# Ranking minibinder variants against a DUF2442 protein

The target is a DUF2442 domain-containing protein from the Bacteroidota/Chlorobiota group.

Target sequence: MSTLVDIEEARAVGMRIEKEMFYVKLEDGREIGVPFTWYWRLAGASEKQRNNWRFISEGYGIHWEEIDEDISIAGILKGKKNPSPPPKRNVKPNVAQ

Starting minibinder sequence: GGTALIDEEKGKLYYSLDDGDFNKAKTVDISGFKVSKEVAKILREIFFEVGASKKSFKKLFKLSKEKAKNLSEKDRKIVEEILEKVLKNQ

Co-folded model of the target and the binder:
Amino acid sequence: MSTLVDIEEARAVGMRIEKEMFYVKLEDGREIGVPFTWYWRLAGASEKQRNNWRFISEGYGIHWEEIDEDISIAGILKGKKNPSPPPKRNVKPNVAQ
Amino acid sequence: GGTALIDEEKGKLYYSLDDGDFNKAKTVDISGFKVSKEVAKILREIFFEVGASKKSFKKLFKLSKEKAKNLSEKDRKIVEEILEKVLKNQ
């Protein structure tokens, strides 16, 4: 009984943190290296903060607890970056939270 | 397509409707719900189809009824209430 595996949908099954990059191991066997500079919260984080991560959404996302960063695997594969913080202008109070 | 990530430890849904552009991700509080794996999968599918098809938000509720039809009444209501929170968060 062969099972058709949906290899189009990749989720993370492992991760390792290096000095300037993190490497995500995907269920389909690929390992993807991502510079911390892709994400401004990670770029400004300490080594301890960068190592304080966990998988969320069954591995479709990664959450860094101390810096409140969330990254989707789909976003990594599509090359979506967030290298700069949002503008500081305080326009509306209900958005600032 | 769109993306939905559930963080059950914090009781939050992180989502984007902009075809995977998580720079514009928004959050809603879902700590009041027990989100099963089945509900989480259906929410991911709904957001994926909305972003991929670029359909209106009204279509999002139509899709929820189709994809959630085999869920228990309780889980179906959870999907609907979470989607209402998303709509209100827009």

All structures and binding effects here are computed rather than measured, and they may be mistaken.

## The binder's strands and nearby loops

The first design carries N23S. In a binder loop, N23 hydrogen-bonds to the backbone of target K81 and rests against target N82. The mutation is classed as affinity-enhancing in the prediction, so this design becomes the parent sequence, on which further mutations are made. S23 stays against target N82 without the hydrogen bond, the binder shifts, and binder D19 gains packing with target K78. The shorter side chain may let the loop settle more comfortably.

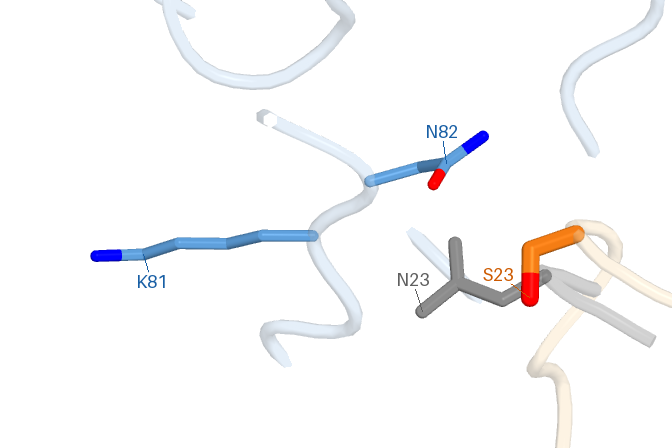
N23S near target K81 and N82, with the old side chain gray, the new one orange and target residues blue. Each close-up shows one of several predicted models, with close polar atoms joined by dashes; the discussion ignores those that don't recur across predictions.

Next is L5S+D7T, in the binder's first strand. L5 nestles among target I56, S57, Y60, G61 and S72, while D7 forms a salt bridge with target R54 and touches target I56. What the pair does to predicted binding is weaken it greatly, and it is dropped. The binder cannot be placed reliably, so there are no new contacts to read. Losing nonpolar bulk, negative charge or both could be responsible.

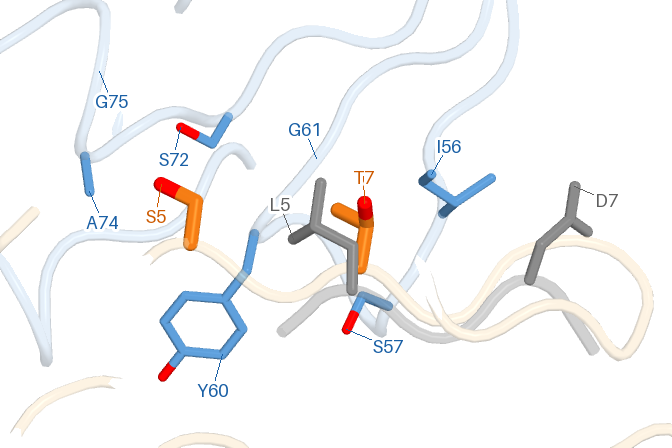
L5S+D7T overlaid on the parent's pose, with target I56, S57, Y60, G61, S72, A74 and G75.

K24M changes a binder loop residue that has no lasting contact with the target. Of the parent sequence and this variant, neither is predicted to be the clearly better binder, so K24 stays. M24 is just as unengaged, which probably explains why removing the charge matters little.

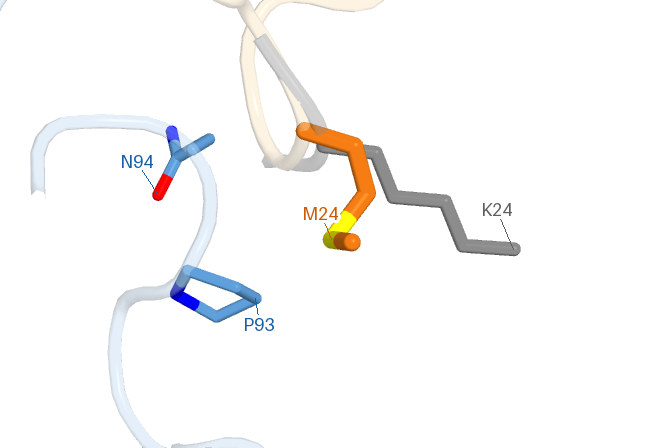
K24M with target P93 and N94.

T3W+T27L replaces two binder threonines. T3, in the first strand, grazes target S72 and A74, and T27, in the third, brushes target N94. In this variant, the modelled interaction is much weaker, and both threonines are kept. No dependable bound structure emerges. Tryptophan may crowd the interface, or the sheet may miss its strand-favoring threonines, but neither mutation is tested alone.

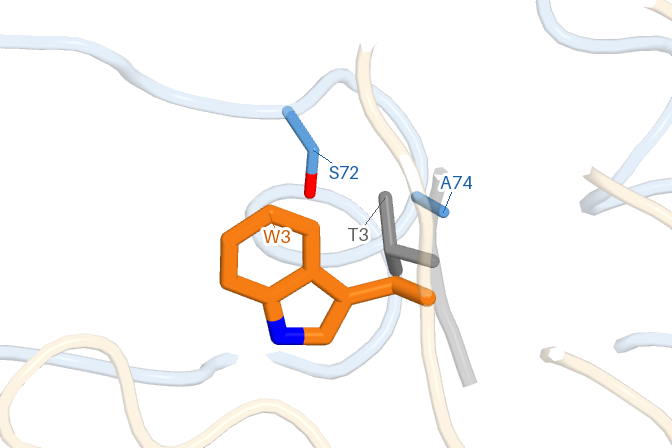
T3W with target S72 and A74.

L5Y puts an aromatic ring where the binder's leucine meets the patch around target I56 and Y60. The predicted outcome is a large loss of binding, and the parent sequence stands. The variant has no trustworthy position on the target. Tyrosine is longer and flatter than leucine and has a polar tip, so it plausibly fits this patch poorly.

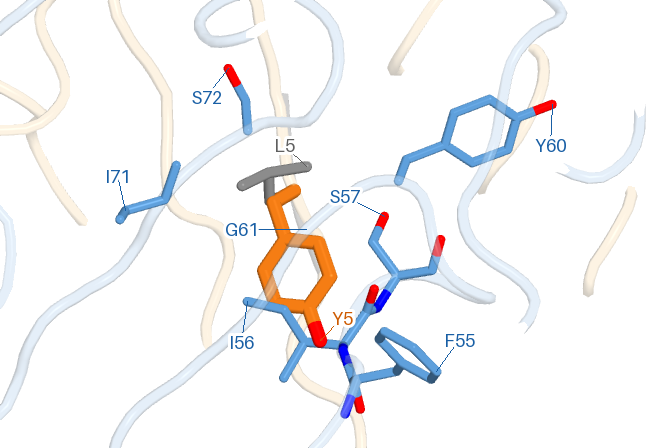
L5Y overlaid on the parent's pose, with target F55, I56, S57, Y60, G61, I71 and S72.

Y14K lies in the binder's second strand, where the tyrosine leans on target I56 and D70. The prediction classes this mutant as affinity-enhancing, and Y14K joins N23S in the parent sequence. K14 gives up target I56 but still touches target D70, now forming a salt bridge with it, and hydrogen-bonds to target H63. A flexible, positively charged side chain likely complements the aspartate better than a neutral ring does.

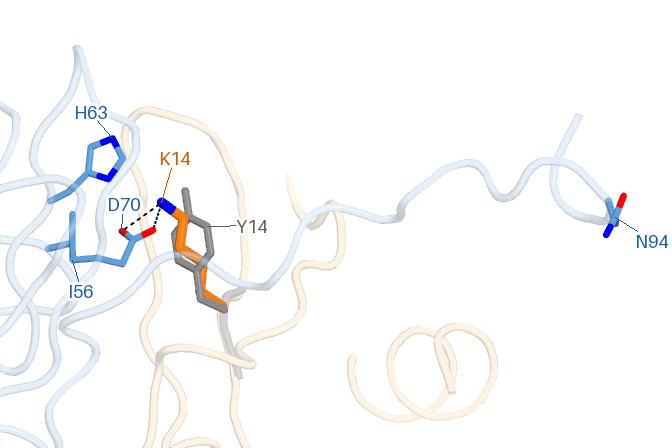
Y14K with target I56, H63, D70 and N94.

D19N neutralizes a binder loop residue that forms a salt bridge with target K78. Its effect is to leave computed binding about as it is, and it is not carried forward. N19 lies against target K80 instead. The new contact may offset the lost one, or the salt bridge may be worth little, as is common where water competes for the charges.

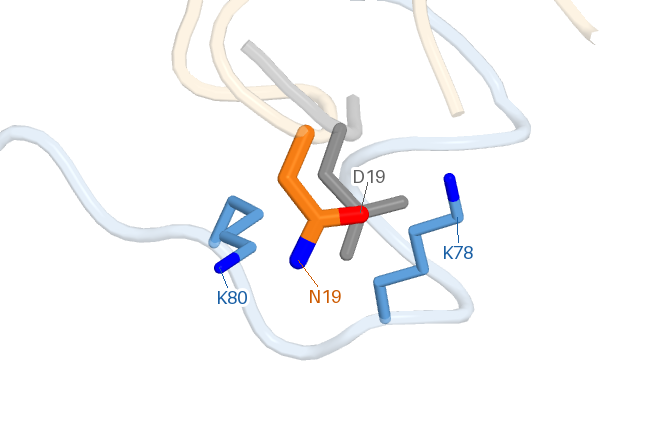
D19N with target K78 and K80.

## Around target Y60

L5F returns to the binder leucine that sits against target I56, S57, Y60, G61 and S72. Of the two sequences, the better predicted binder by far is the parent, which is retained. The variant yields no reliable complex. Since phenylalanine lacks tyrosine's hydroxyl and also fares badly, the ring's size or shape is the likelier trouble in both.

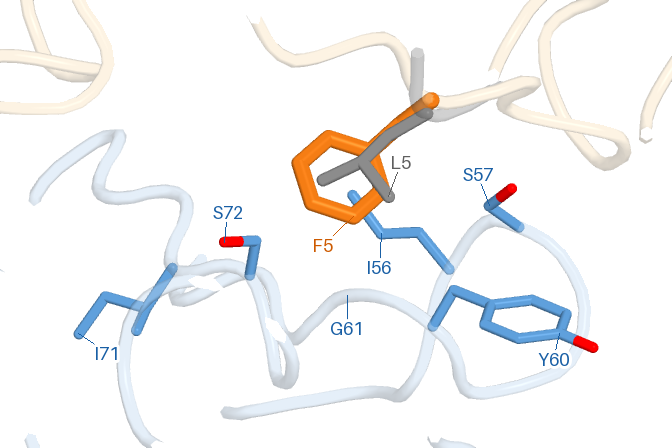
L5F with target I56, S57, Y60, G61, I71 and S72.

R44T falls in the binder's first helix, where the arginine forms salt bridges with target E9 and E58 and lies against target Y60. In this variant, the predicted interaction is weakened, so R44 stays. T44 still touches target Y60, but the salt bridges disappear, as does the hydrogen bond from binder K14 to target H63. A short, neutral side chain presumably cannot replace arginine's reach toward these acidic surroundings.

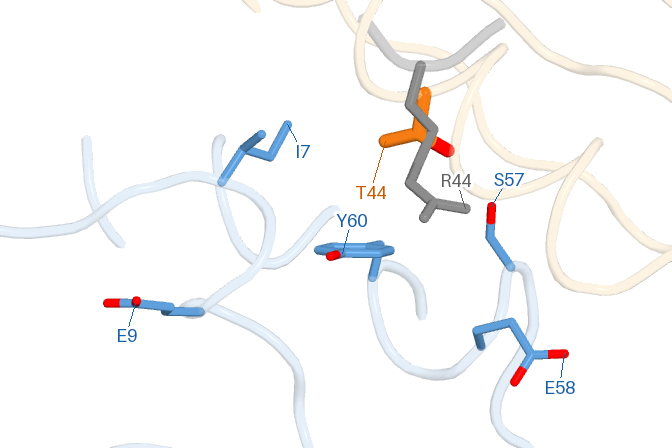
R44T with target I7, E9, S57, E58 and Y60.

L5N swaps the binder leucine beside target I56 and Y60 for a polar residue of similar size. The outcome is a large loss of modelled binding, and the mutation is discarded. Here too the binder's placement is too uncertain to interpret. Taken together, the mutations at position 5 suggest that the patch needs both leucine's shape and its nonpolar surface.

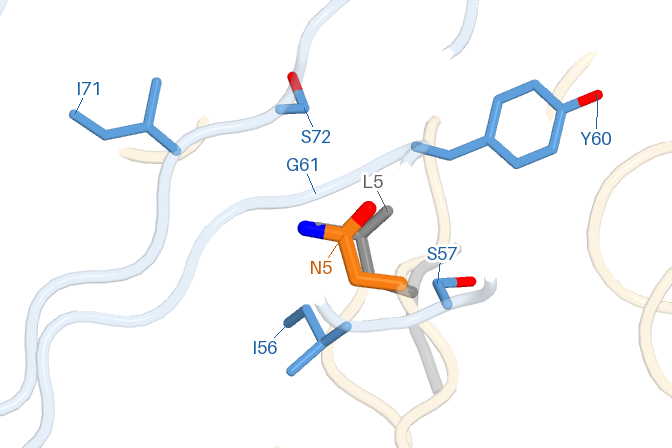
L5N overlaid on the parent's pose, with target I56, S57, Y60, G61, I71 and S72.

## The loop facing target D70

F22I alters a binder loop residue whose ring rests on target D70. The mutant is classed as affinity-neutral in the prediction, and the parent sequence is unchanged. I22 touches target I71 instead, apparently trading one modest contact for another.

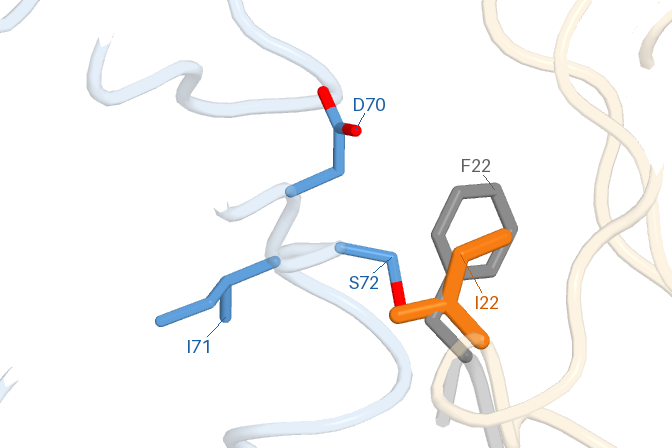
F22I with target D70, I71 and S72.

F22M+F48V replaces that same ring on target D70, along with F48 in the binder's first helix, which makes no consistent target contact. What the pair does to predicted binding is strengthen it, and both mutations enter the parent sequence. M22 remains on target D70, and V48 meets target E8.

Other contacts rearrange. Binder D19 gains a salt bridge with target K80, though it also comes near the like charge of target E8. Binder R44 loses its salt bridge with target E58 and hydrogen-bonds to the backbone of target E8. Slimmer side chains may allow a closer fit, but the credit cannot be assigned to either mutation alone.

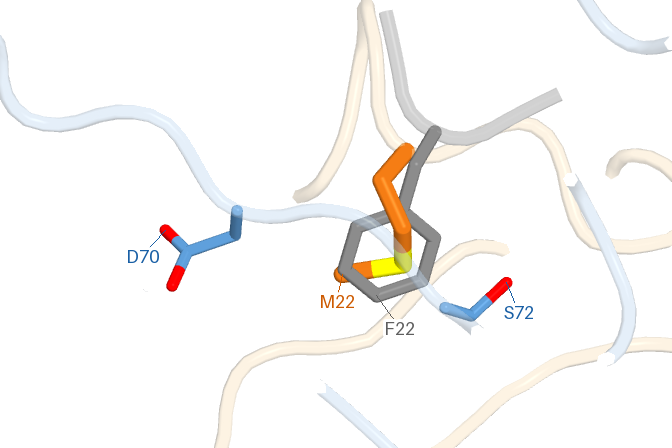
F22M with target D70 and S72.

## Charged surfaces near target R54, E65 and E8

D7W replaces the aspartate in the binder's first strand that pairs with target R54 and touches target I56. Between this variant and the parent sequence, the parent is expected to bind far better, so D7 stays. No credible bound arrangement is found for the variant. Tryptophan removes the charge and adds bulk, and either could hurt. L5S+D7T also lacks this charge, although its second mutation clouds the comparison.

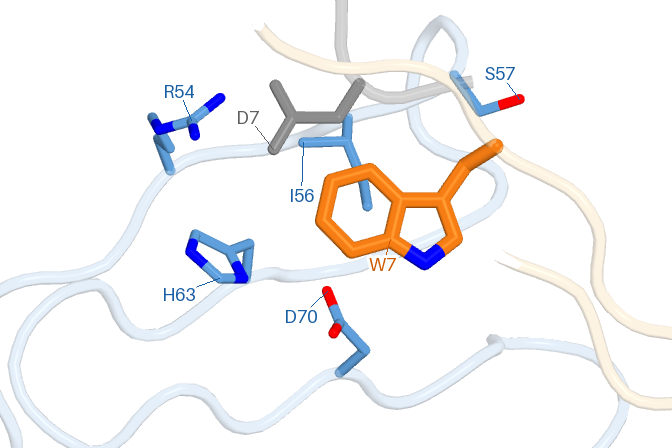
D7W overlaid on the parent's pose, with target R54, I56, S57, H63 and D70.

K12S shortens a residue in the binder's second strand that has no regular partner on the target. In this variant, the computed interaction is preserved, and the parent sequence keeps K12. S12 finds no partner either, so the side chain probably contributes little to the interface.

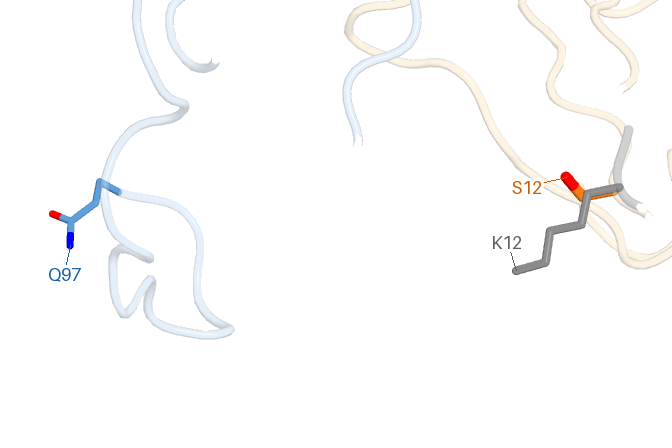
K12S with target Q97.

K10M+R44A removes two positive charges from the binder. K10, in a loop, forms a salt bridge with target E65. R44 lies against target Y60 and hydrogen-bonds both to it and to the backbone of target E8. The predicted outcome is a loss of binding, and the pair is set aside. M10 only skims target R54 and H63, while A44 has no stable contact. Binder V48 also loses target E8, and binder D19 is no longer close to that like charge. The result agrees with R44T in suggesting a role for the arginine, but the share due to K10M is unknown.

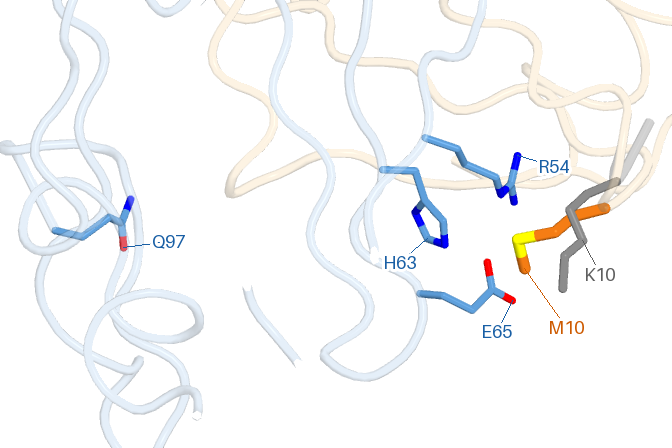
K10M with target R54, H63, E65 and Q97.

V48R introduces a charge where the binder's helix valine touches target E8. The prediction classes this mutant as affinity-neutral, so V48 stays. R48 keeps that contact and adds a salt bridge with target E9, while binder R44 loses its hydrogen bond to the backbone of target E8. The gain and loss may cancel, which is a reason to check the neighbors whenever a new salt bridge appears.

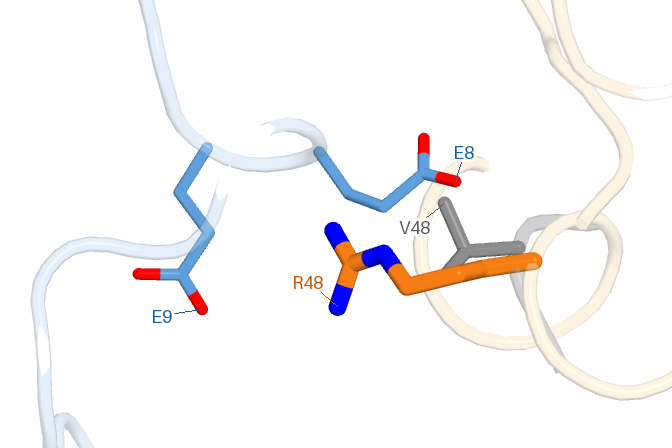
V48R with target E8 and E9.

## The whole interface

The best design carries Y14K+F22M+N23S+F48V. It is predicted to bind far better than the starting sequence, and its interface is modelled with confidence.

Final sequence: GGTALIDEEKGKLKYSLDDGDMSKAKTVDISGFKVSKEVAKILREIFVEVGASKKSFKKLFKLSKEKAKNLSEKDRKIVEEILEKVLKNQ

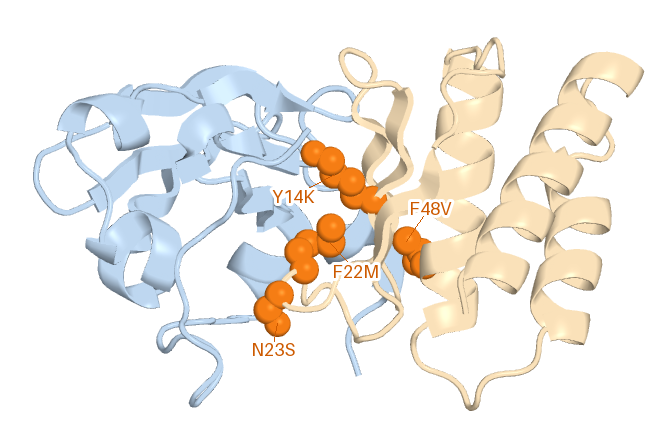
The final complex, with the target pale blue, the binder pale orange and side chains that differ from the start as orange spheres.

The predictions favor a binder whose first strand lies along the target, with backbone hydrogen bonding between binder I6 and target S57, and leucine at position 5 against the patch around target I56 and Y60. Around that anchor they favor complementary charges: binder D7 and E9 face target R54, binder K10 faces target E65, and binder K14 reaches target D70 and H63. Among these, only positions 7 and 14 are tested alone.

In the binder's helix, arginine is preferred at position 44, where it reaches target Y60 and the backbone of target E8. A small serine suits loop position 23, and methionine at 22 with valine at 48 is favored as a pair. The mutations tried at binder positions 12, 19 and 24 make little predicted difference.

The predictions argue against aromatic or polar replacements for binder L5, tryptophan in place of D7, short neutral side chains in place of R44, and the T3W+T27L combination.